The surface this binder covers is a sheet of strands with a greasy middle and charged edges. Valine, leucine, methionine and phenylalanine side chains lie at its center, with glutamate, lysine and arginine around them. It belongs to an SgcJ/EcaC family oxidoreductase from an Acidobacteriota bacterium, and the sequence shown may be one domain of it.

Target sequence: MKRLIHLLVPVCLAGSLFAGDSQTDIDRDVWDVIRRTVVESDIEGMAATYHPDAVFVFPGGTRLIREQLAEWGRDMVEMKAAGTTAKVAFRFTERQVDEHTAFEVGMFKYTATTKSGESTSYHVPFEALLVKKDGRWLMMMERQHAQVGEDAWNASQPLRAGS

The binder is an 87-residue helical miniprotein. Its second and third helices and nearby loops supply most of the contacts.

Starting binder sequence: MSLKESLKNFLKKNPIVRKVLERYMKEAEESENSAEVGIIIYPAVQMAADVDGDESKEPPVFKFIKENSDEELELLKEILEELKKEE

Backbone model:
């Protein structure tokens, strides 16, 4: 007997429907904006991806995000004056998302290129706690760990093409 | 509503944040540097205030960042123990 396989077997993974749609919204609101604002040296655009009361956590301490953004803004001014450009890429190993909150674990690769064309990269494992506020995703906490080597970056895989 | 009750209600409704705090509480217990990890409670407190509509003029995140993390870890431990008992 020829039998068509019933193709309507739903993939029932609890939370995966939320994760799929909300991950796209988080990418639009946060990670794509950060990628663009790093390239453009746009500290005000970068700041808009953070809750105003967000915290930055790093080895040995914590800062209010506004203090860290002030430092990054000064770095951007100095780099632009030197003709140094930058870019950042993100790879994720864990992305948990619900209606209002998210927790994302990954690694970023930051690359600076001097006006003479010399590039330097570093790789940082990170964690982010996010909140959806007024229809927009914002980082409430960014935790950066100590830098790792390129081997750890190369072993990680992007979750999506173009991430 | 008290800060403890607000945060507890928030964590009950937001299991992702609860799991993150449980992960970080365990990390703080296993390491001798609880200040680095104990600070995670500050974002959760601010998220609870924003979601539950607490309109206090002084955000609790700023206050907790200036305080000793041991007090924040004890508050979180108490909340998580109470949530576990209610399961």

All structures here are modelled, and every verdict on binding is computed from such models, not measured at the bench.

## Lys13Leu, Ile39Ala, Asp50Val

Q: The starting binder is the first template. On helix 3, its Asp50 hydrogen-bonds to the target's His51 and pairs with the target's Lys133, while Ile39 rests on the target's Thr62. Lys13, on helix 1, has no steady target contact. What happens when the three become Leu13, Ala39 and Val50?

A: The design outperforms the template in silico, so all three changes are carried forward. Val50 gives up the polar contacts but lies against the target's Val131 and Lys133, and Ala39 still reaches Thr62. Perhaps a nonpolar side chain suits the edge of the greasy patch better than a charge, though no design isolates this.

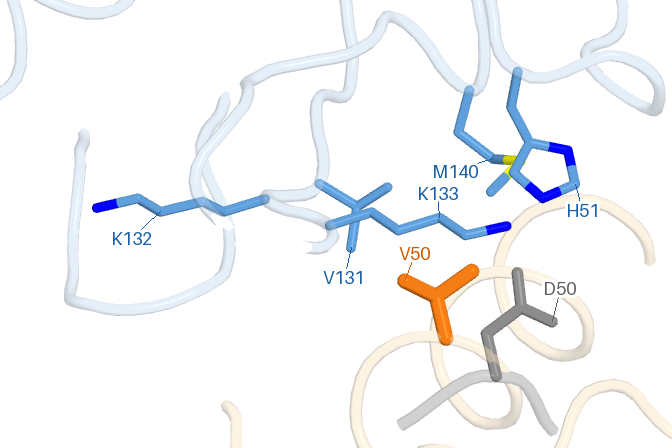
Asp50Val, with the old side chain in gray, the new one in orange and the target's residues, including His51, Val131 and Lys133, in blue. Throughout, dashed lines are the polar contacts of just the one model drawn; the text follows the consensus of the predictions, so the two can differ.

## Leu7Ile, Ile16Val, Pro43Ala

Q: Ile16, on helix 2, touches the target's Gln96, Val97, Asp98, Ala102 and Phe103. Pro43, on helix 3, meets the target's Val55, Met140 and Met141. Leu7, on helix 1, touches nothing on the target. Can all three be trimmed or reshaped at once?

A: This design is computed to be unfavorable, and the template stays. Val16 loses Val97 and Phe103, and Ala43 loses Val55. A shorter side chain at 16 may fill its pocket less well, but the three changes cannot be separated here.

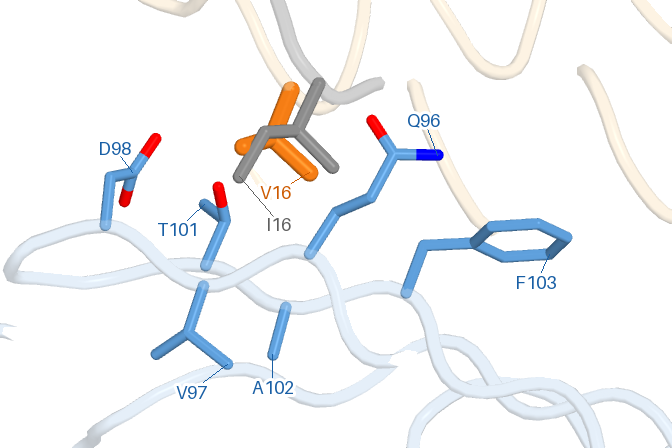
Ile16Val beside the target's Gln96, Val97, Asp98, Ala102 and Phe103.

## Tyr24Trp, Ala39Val, Val50Ile

Q: Tyr24, on helix 2, hydrogen-bonds to the target's Glu127 and lies against Met141 and Arg143. Ala39 touches Thr62, and Val50 touches Val131 and Lys133. Each change adds bulk. Is there room?

A: The design underperforms in silico, and the template is kept. Yet Trp24 keeps its hydrogen bond, Val39 still meets Thr62, and Ile50 even adds the target's His51. The contacts do not account for the loss; crowding from the extra bulk is one possibility.

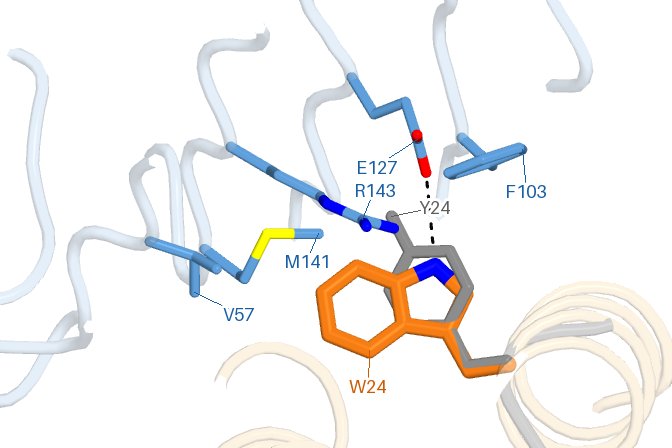
Tyr24Trp near the target's Phe103, Glu127, Met141 and Arg143.

## Met25Glu, Met47Ser

Q: Met47, on helix 3, sits amid the target's Thr101, Leu129, Val131 and Met140. Met25, on helix 2, has no steady target contact. What if the first becomes a small polar serine and the second a glutamate?

A: The pair is predicted to be severely damaging, and the template stands. Ser47 keeps only Val131, and neighboring Val17 and Val20 lose contacts too. Serine is probably too short and too polar for this greasy spot, although Met25Glu may share the blame.

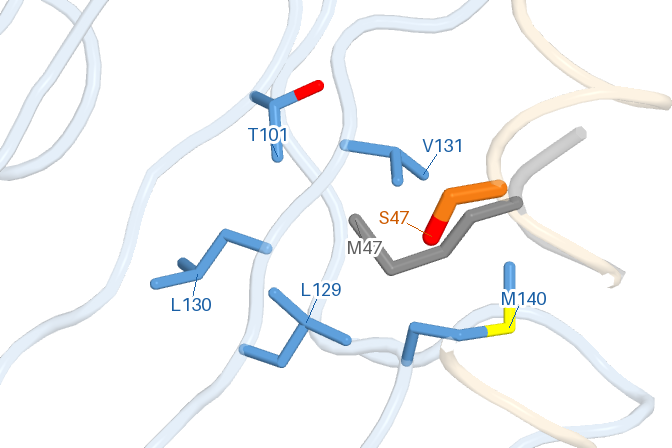
Met47Ser among the target's Thr101, Leu129, Val131 and Met140.

## Tyr42Arg, Pro43Ala

Q: Tyr42, on helix 3, lies against the target's Val55 and Leu64, next to Pro43 with its contacts to Val55, Met140 and Met141. Does the interface need the aromatic ring and the proline?

A: The pair is predicted to be tolerated, coming out about level, so the template does not change. Arg42 makes no steady target contact, while Ala43 keeps both methionines. The tyrosine's contacts may matter little, or one change may offset the other.

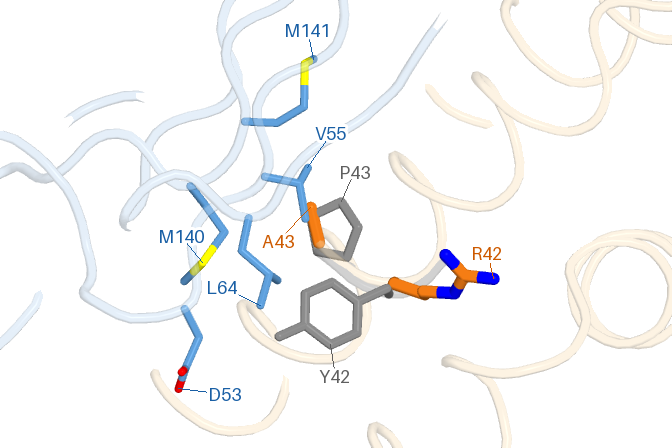
Tyr42Arg and Pro43Ala near the target's Val55, Leu64, Met140 and Met141.

## Pro43Ala, Phe62Glu

Q: Pro43Ala returns with a different partner. Phe62, in a loop, has no steady target contact in the template. What does a glutamate do there?

A: The design is computed to be favorable, and both changes join the template. Ala43 now touches only Met140, and Glu62 touches nothing on the target. The contacts do not explain the gain. If position 62 faces water, a charged side chain would be more at ease there than a phenyl ring.

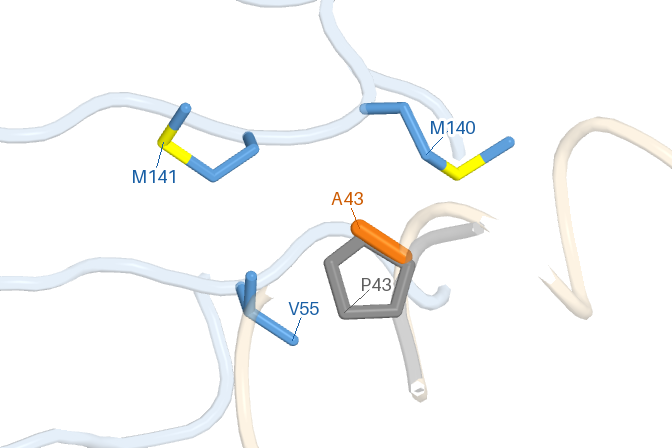
Pro43Ala beside the target's Val55, Met140 and Met141.

## Ile16Val, Glu36Pro, Ile40Leu

Q: In the new template, Ile16 contacts Gln96, Val97, Asp98 and Phe103. Glu36, on helix 3, pairs with the target's Arg143 and touches Val57, while Ile40 meets Met141. How do these three substitutions fare?

A: They are predicted to be damaging together, and the template holds. Val16 keeps its contacts and adds Ala102, but Pro36 merely rests on Arg143, and Leu40 is only marginally in reach of the target. Proline has no charge with which to pair with the arginine, a plausible part of the loss.

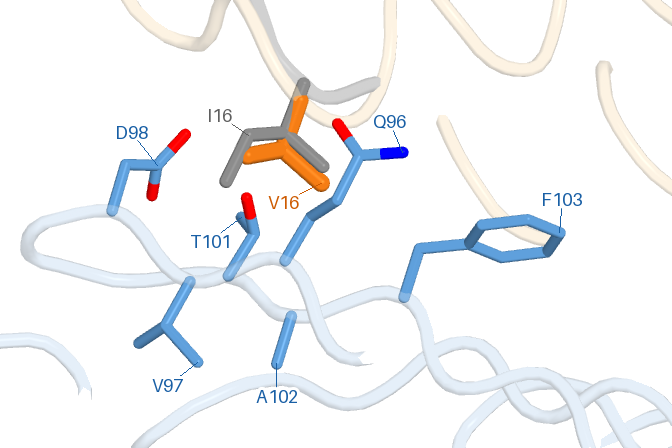
Ile16Val, in the new template, near the target's Gln96, Val97, Asp98, Ala102 and Phe103.

## Glu36Asp, Glu58Gln

Q: Glu36 holds its salt bridge to Arg143, while Glu58, in a loop, sits close to the target's Asp53, a like charge. What if the first is shortened and the second neutralized?

A: The result is about level: tolerated, by prediction, but not adopted. Asp36 keeps both the salt bridge and Val57, and Gln58 has no steady target contact. Keeping the negative charge at 36 may be why the shorter side chain serves.

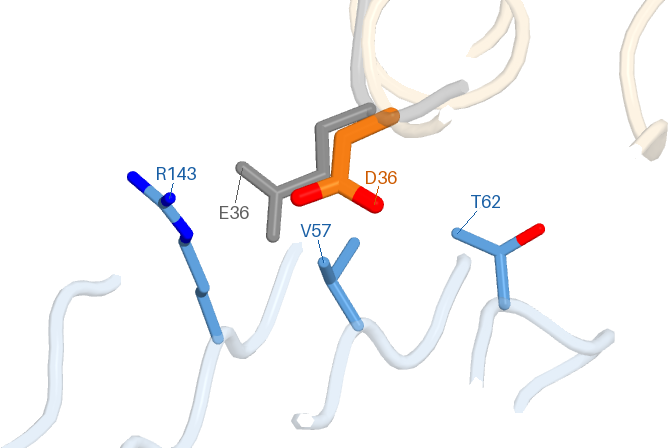
Glu36Asp with the target's Val57, Thr62 and Arg143.

## Phe10Leu, Ala39Glu

Q: Ala39 sits against Thr62, and Phe10, on helix 1, only grazes the target's Thr101. Can position 39 carry a charge while position 10 loses its ring?

A: This design falls far below the template in silico and is dropped. Glu39 still touches Thr62, but Leu10 loses Thr101, as does Val17. A long, charged side chain may fit poorly where a small one sat, though the pairing leaves the cause open.

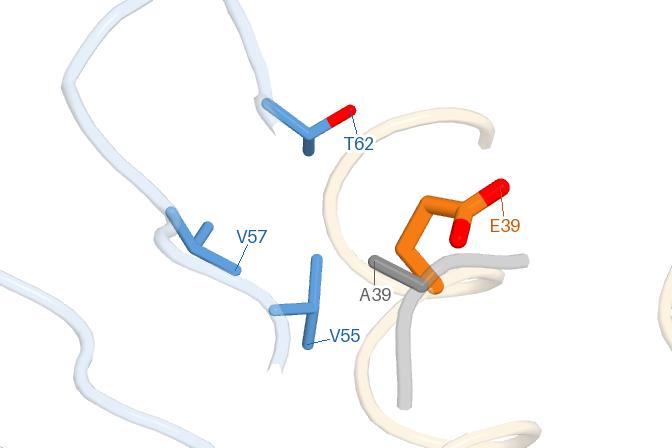
Ala39Glu near the target's Val55, Val57 and Thr62.

## Glu27Arg, Glu58Arg

Q: Glu27, on helix 2, forms a salt bridge with Arg143, and Glu58 lies near Asp53. What follows when both charges are reversed?

A: The swap is predicted to be tolerated, with no clear gain, so the template remains. Arg27 now pairs with the target's Glu127 but sits near the like-charged Arg143, while Arg58 pairs with Asp53. New attractions may roughly balance what is lost.

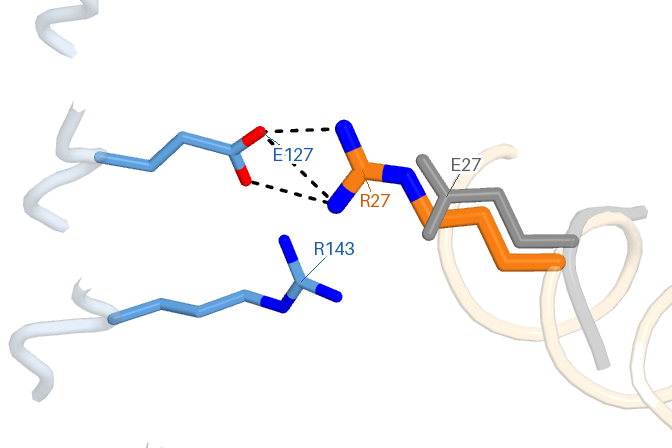
Glu27Arg between the target's Glu127 and Arg143.

## Glu27Lys, Met47Val

Q: Glu27 again gives up its negative charge, this time to lysine, and Met47 is shortened to valine. Do the salt bridge to Arg143 and the contacts with Thr101, Leu129, Val131 and Met140 survive?

A: The design is computed to be unfavorable, and the template stays. Lys27 gains no partner and faces the like charge of Arg143. Val47 keeps all but Thr101. Repulsion at 27 and lost reach at 47 could each contribute.

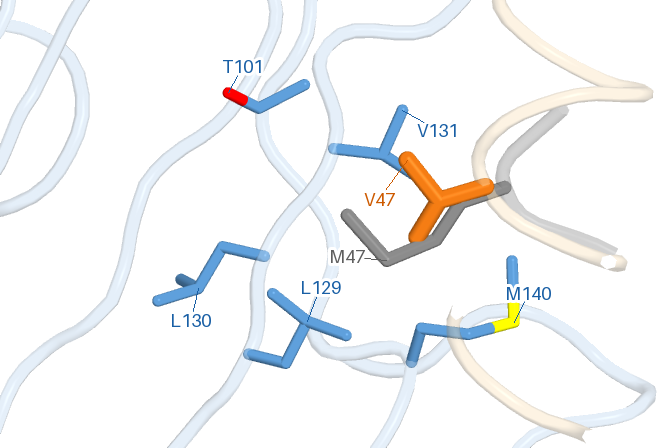
Met47Val near the target's Thr101, Leu129, Val131 and Met140.

## Ile16Val, Tyr42Arg

Q: Here Ile16, with its contacts to Gln96, Val97, Asp98 and Phe103, becomes valine, and Tyr42, resting on Val55, becomes arginine. Is this milder combination acceptable?

A: It underperforms in silico, and nothing is carried forward. Val16 loses Val97 and Phe103 while gaining Ala102, and Arg42 has no steady target contact. Since Tyr42Arg came out level in other company, the shorter side chain at 16 is a reasonable suspect, not a proven one.

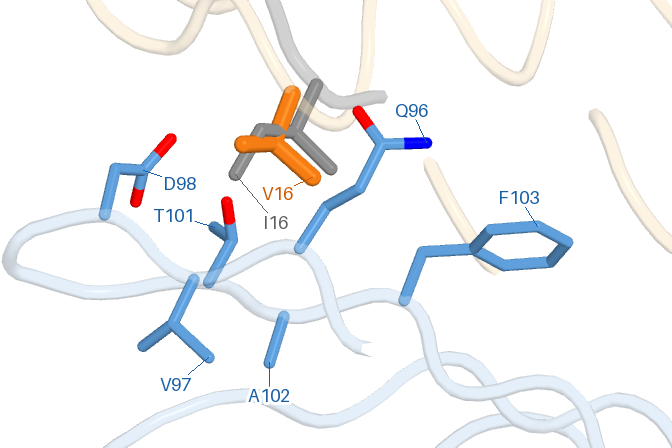
Ile16Val, tested with Tyr42Arg, near the target's Gln96, Val97, Asp98, Ala102 and Phe103.

## Met47Phe, Glu55Gln

Q: If position 47 likes grease, would a larger aromatic ring do? Alongside it, Glu55, a loop residue that hydrogen-bonds to His51 and pairs with Lys133, becomes glutamine.

A: The design is predicted to be strongly damaging, and the template is unchanged. Phe47 keeps every contact of Met47 and adds the target's Leu130, so lost contact there is not the problem. Gln55, being neutral, loses the salt bridge and hardly reaches His51 and Lys133, which may explain part of the drop.

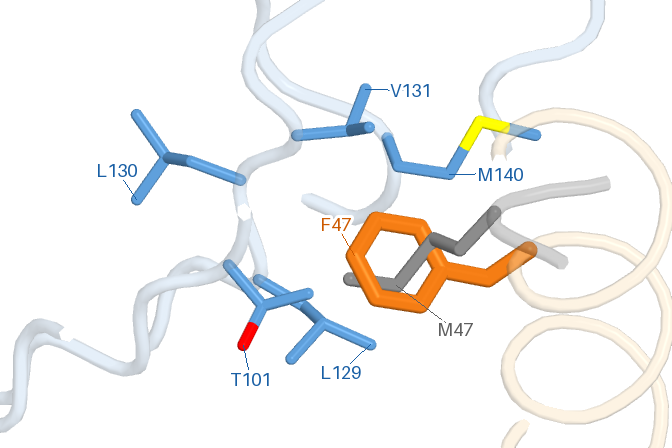
Met47Phe among the target's Thr101, Leu129, Leu130, Val131 and Met140.

## Glu32Gly, Ser56Gly

Q: Glu32 and Ser56 are loop residues without steady target contacts. Does replacing both with glycine matter?

A: Hardly: the design is computed to be about equal to the template, which stays. Neither glycine touches the target, in keeping with the small effect.

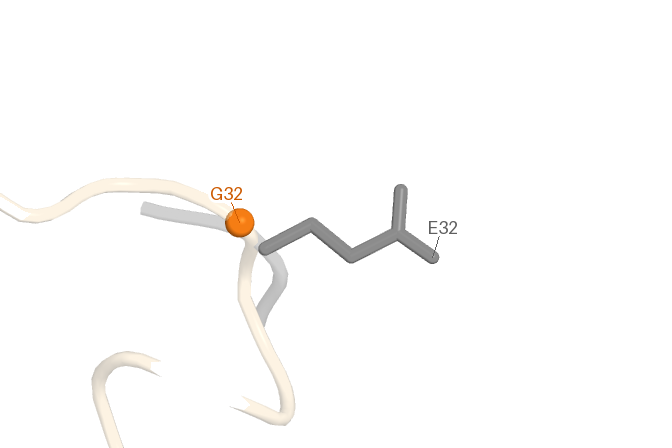
Glu32Gly, with no target residue close enough to be drawn.

## Ile16Pro, Glu36Asp

Q: Ile16 now becomes proline, and Glu36 becomes aspartate again. Can a rigid ring replace the flexible isoleucine?

A: The pair is predicted to be damaging, and the template keeps its place. Pro16 loses Val97 and Phe103 but picks up Thr101 and Ala102, while Asp36 keeps its salt bridge to Arg143. Because Glu36Asp was tolerated beside another change, suspicion leans toward proline, whose ring fits poorly in many helices.

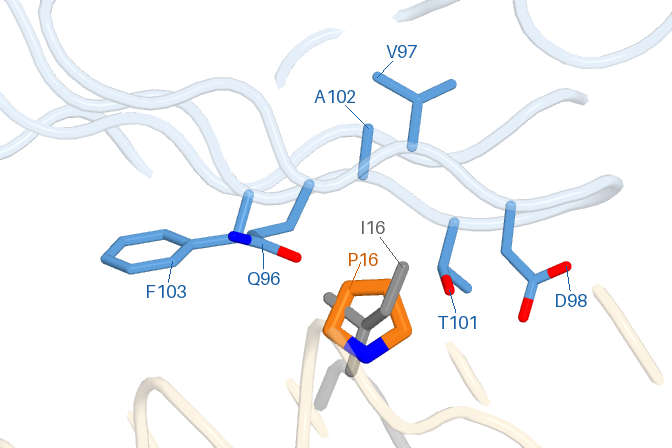
Ile16Pro near the target's Gln96, Val97, Asp98, Thr101, Ala102 and Phe103.

## The best design and what the target wants

The best design is the template formed by Lys13Leu, Ile39Ala, Asp50Val, Pro43Ala and Phe62Glu. It is computed to be far better than the starting binder.

Final binder sequence: MSLKESLKNFLKLNPIVRKVLERYMKEAEESENSAEVGAIIYAAVQMAAVVDGDESKEPPVEKFIKENSDEELELLKEILEELKKEE

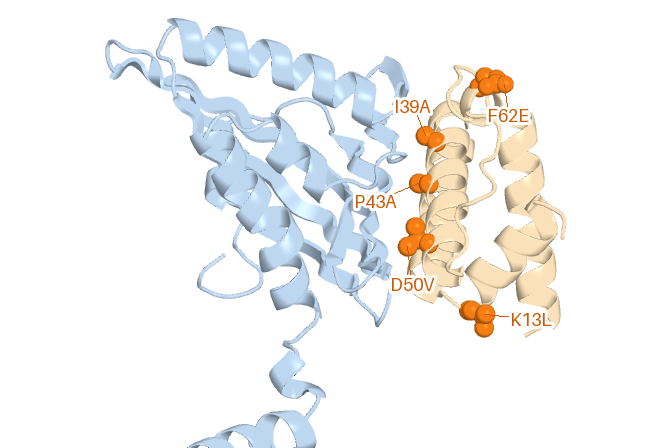
The whole final complex, with the target in pale blue, the binder in pale orange and the side chains that differ from the start as orange spheres.

The predictions favor a greasy core with matched charges around it. At binder position 47, a flexible, nonpolar methionine suits the target's Leu129, Val131 and Met140; serine, valine and phenylalanine all appear in losing designs, though never alone. Position 16 favors isoleucine against Val97 and Phe103, since every design with valine or proline there falls behind, again always in company.

Around that core, charge should answer charge. An acid at 36 faces Arg143, and glutamate and aspartate both appear to serve. Glutamate at 55 faces Lys133, and its neutral replacement appears only in a much weaker design. Position 27 is less strict: arginine comes out level, while lysine appears in a losing pair. At 24, tyrosine is the safer choice for Glu127, as tryptophan was tried only in a losing trio.

Small or modest nonpolar side chains, alanine at 39 and 43 and valine at 50, belong to the best design, though their separate effects are unknown. Positions 42 and 58 look more forgiving. What the predictions advise against is polar or poorly fitting side chains in the greasy center, charge at 39, and losing the acids that face the target's basic residues.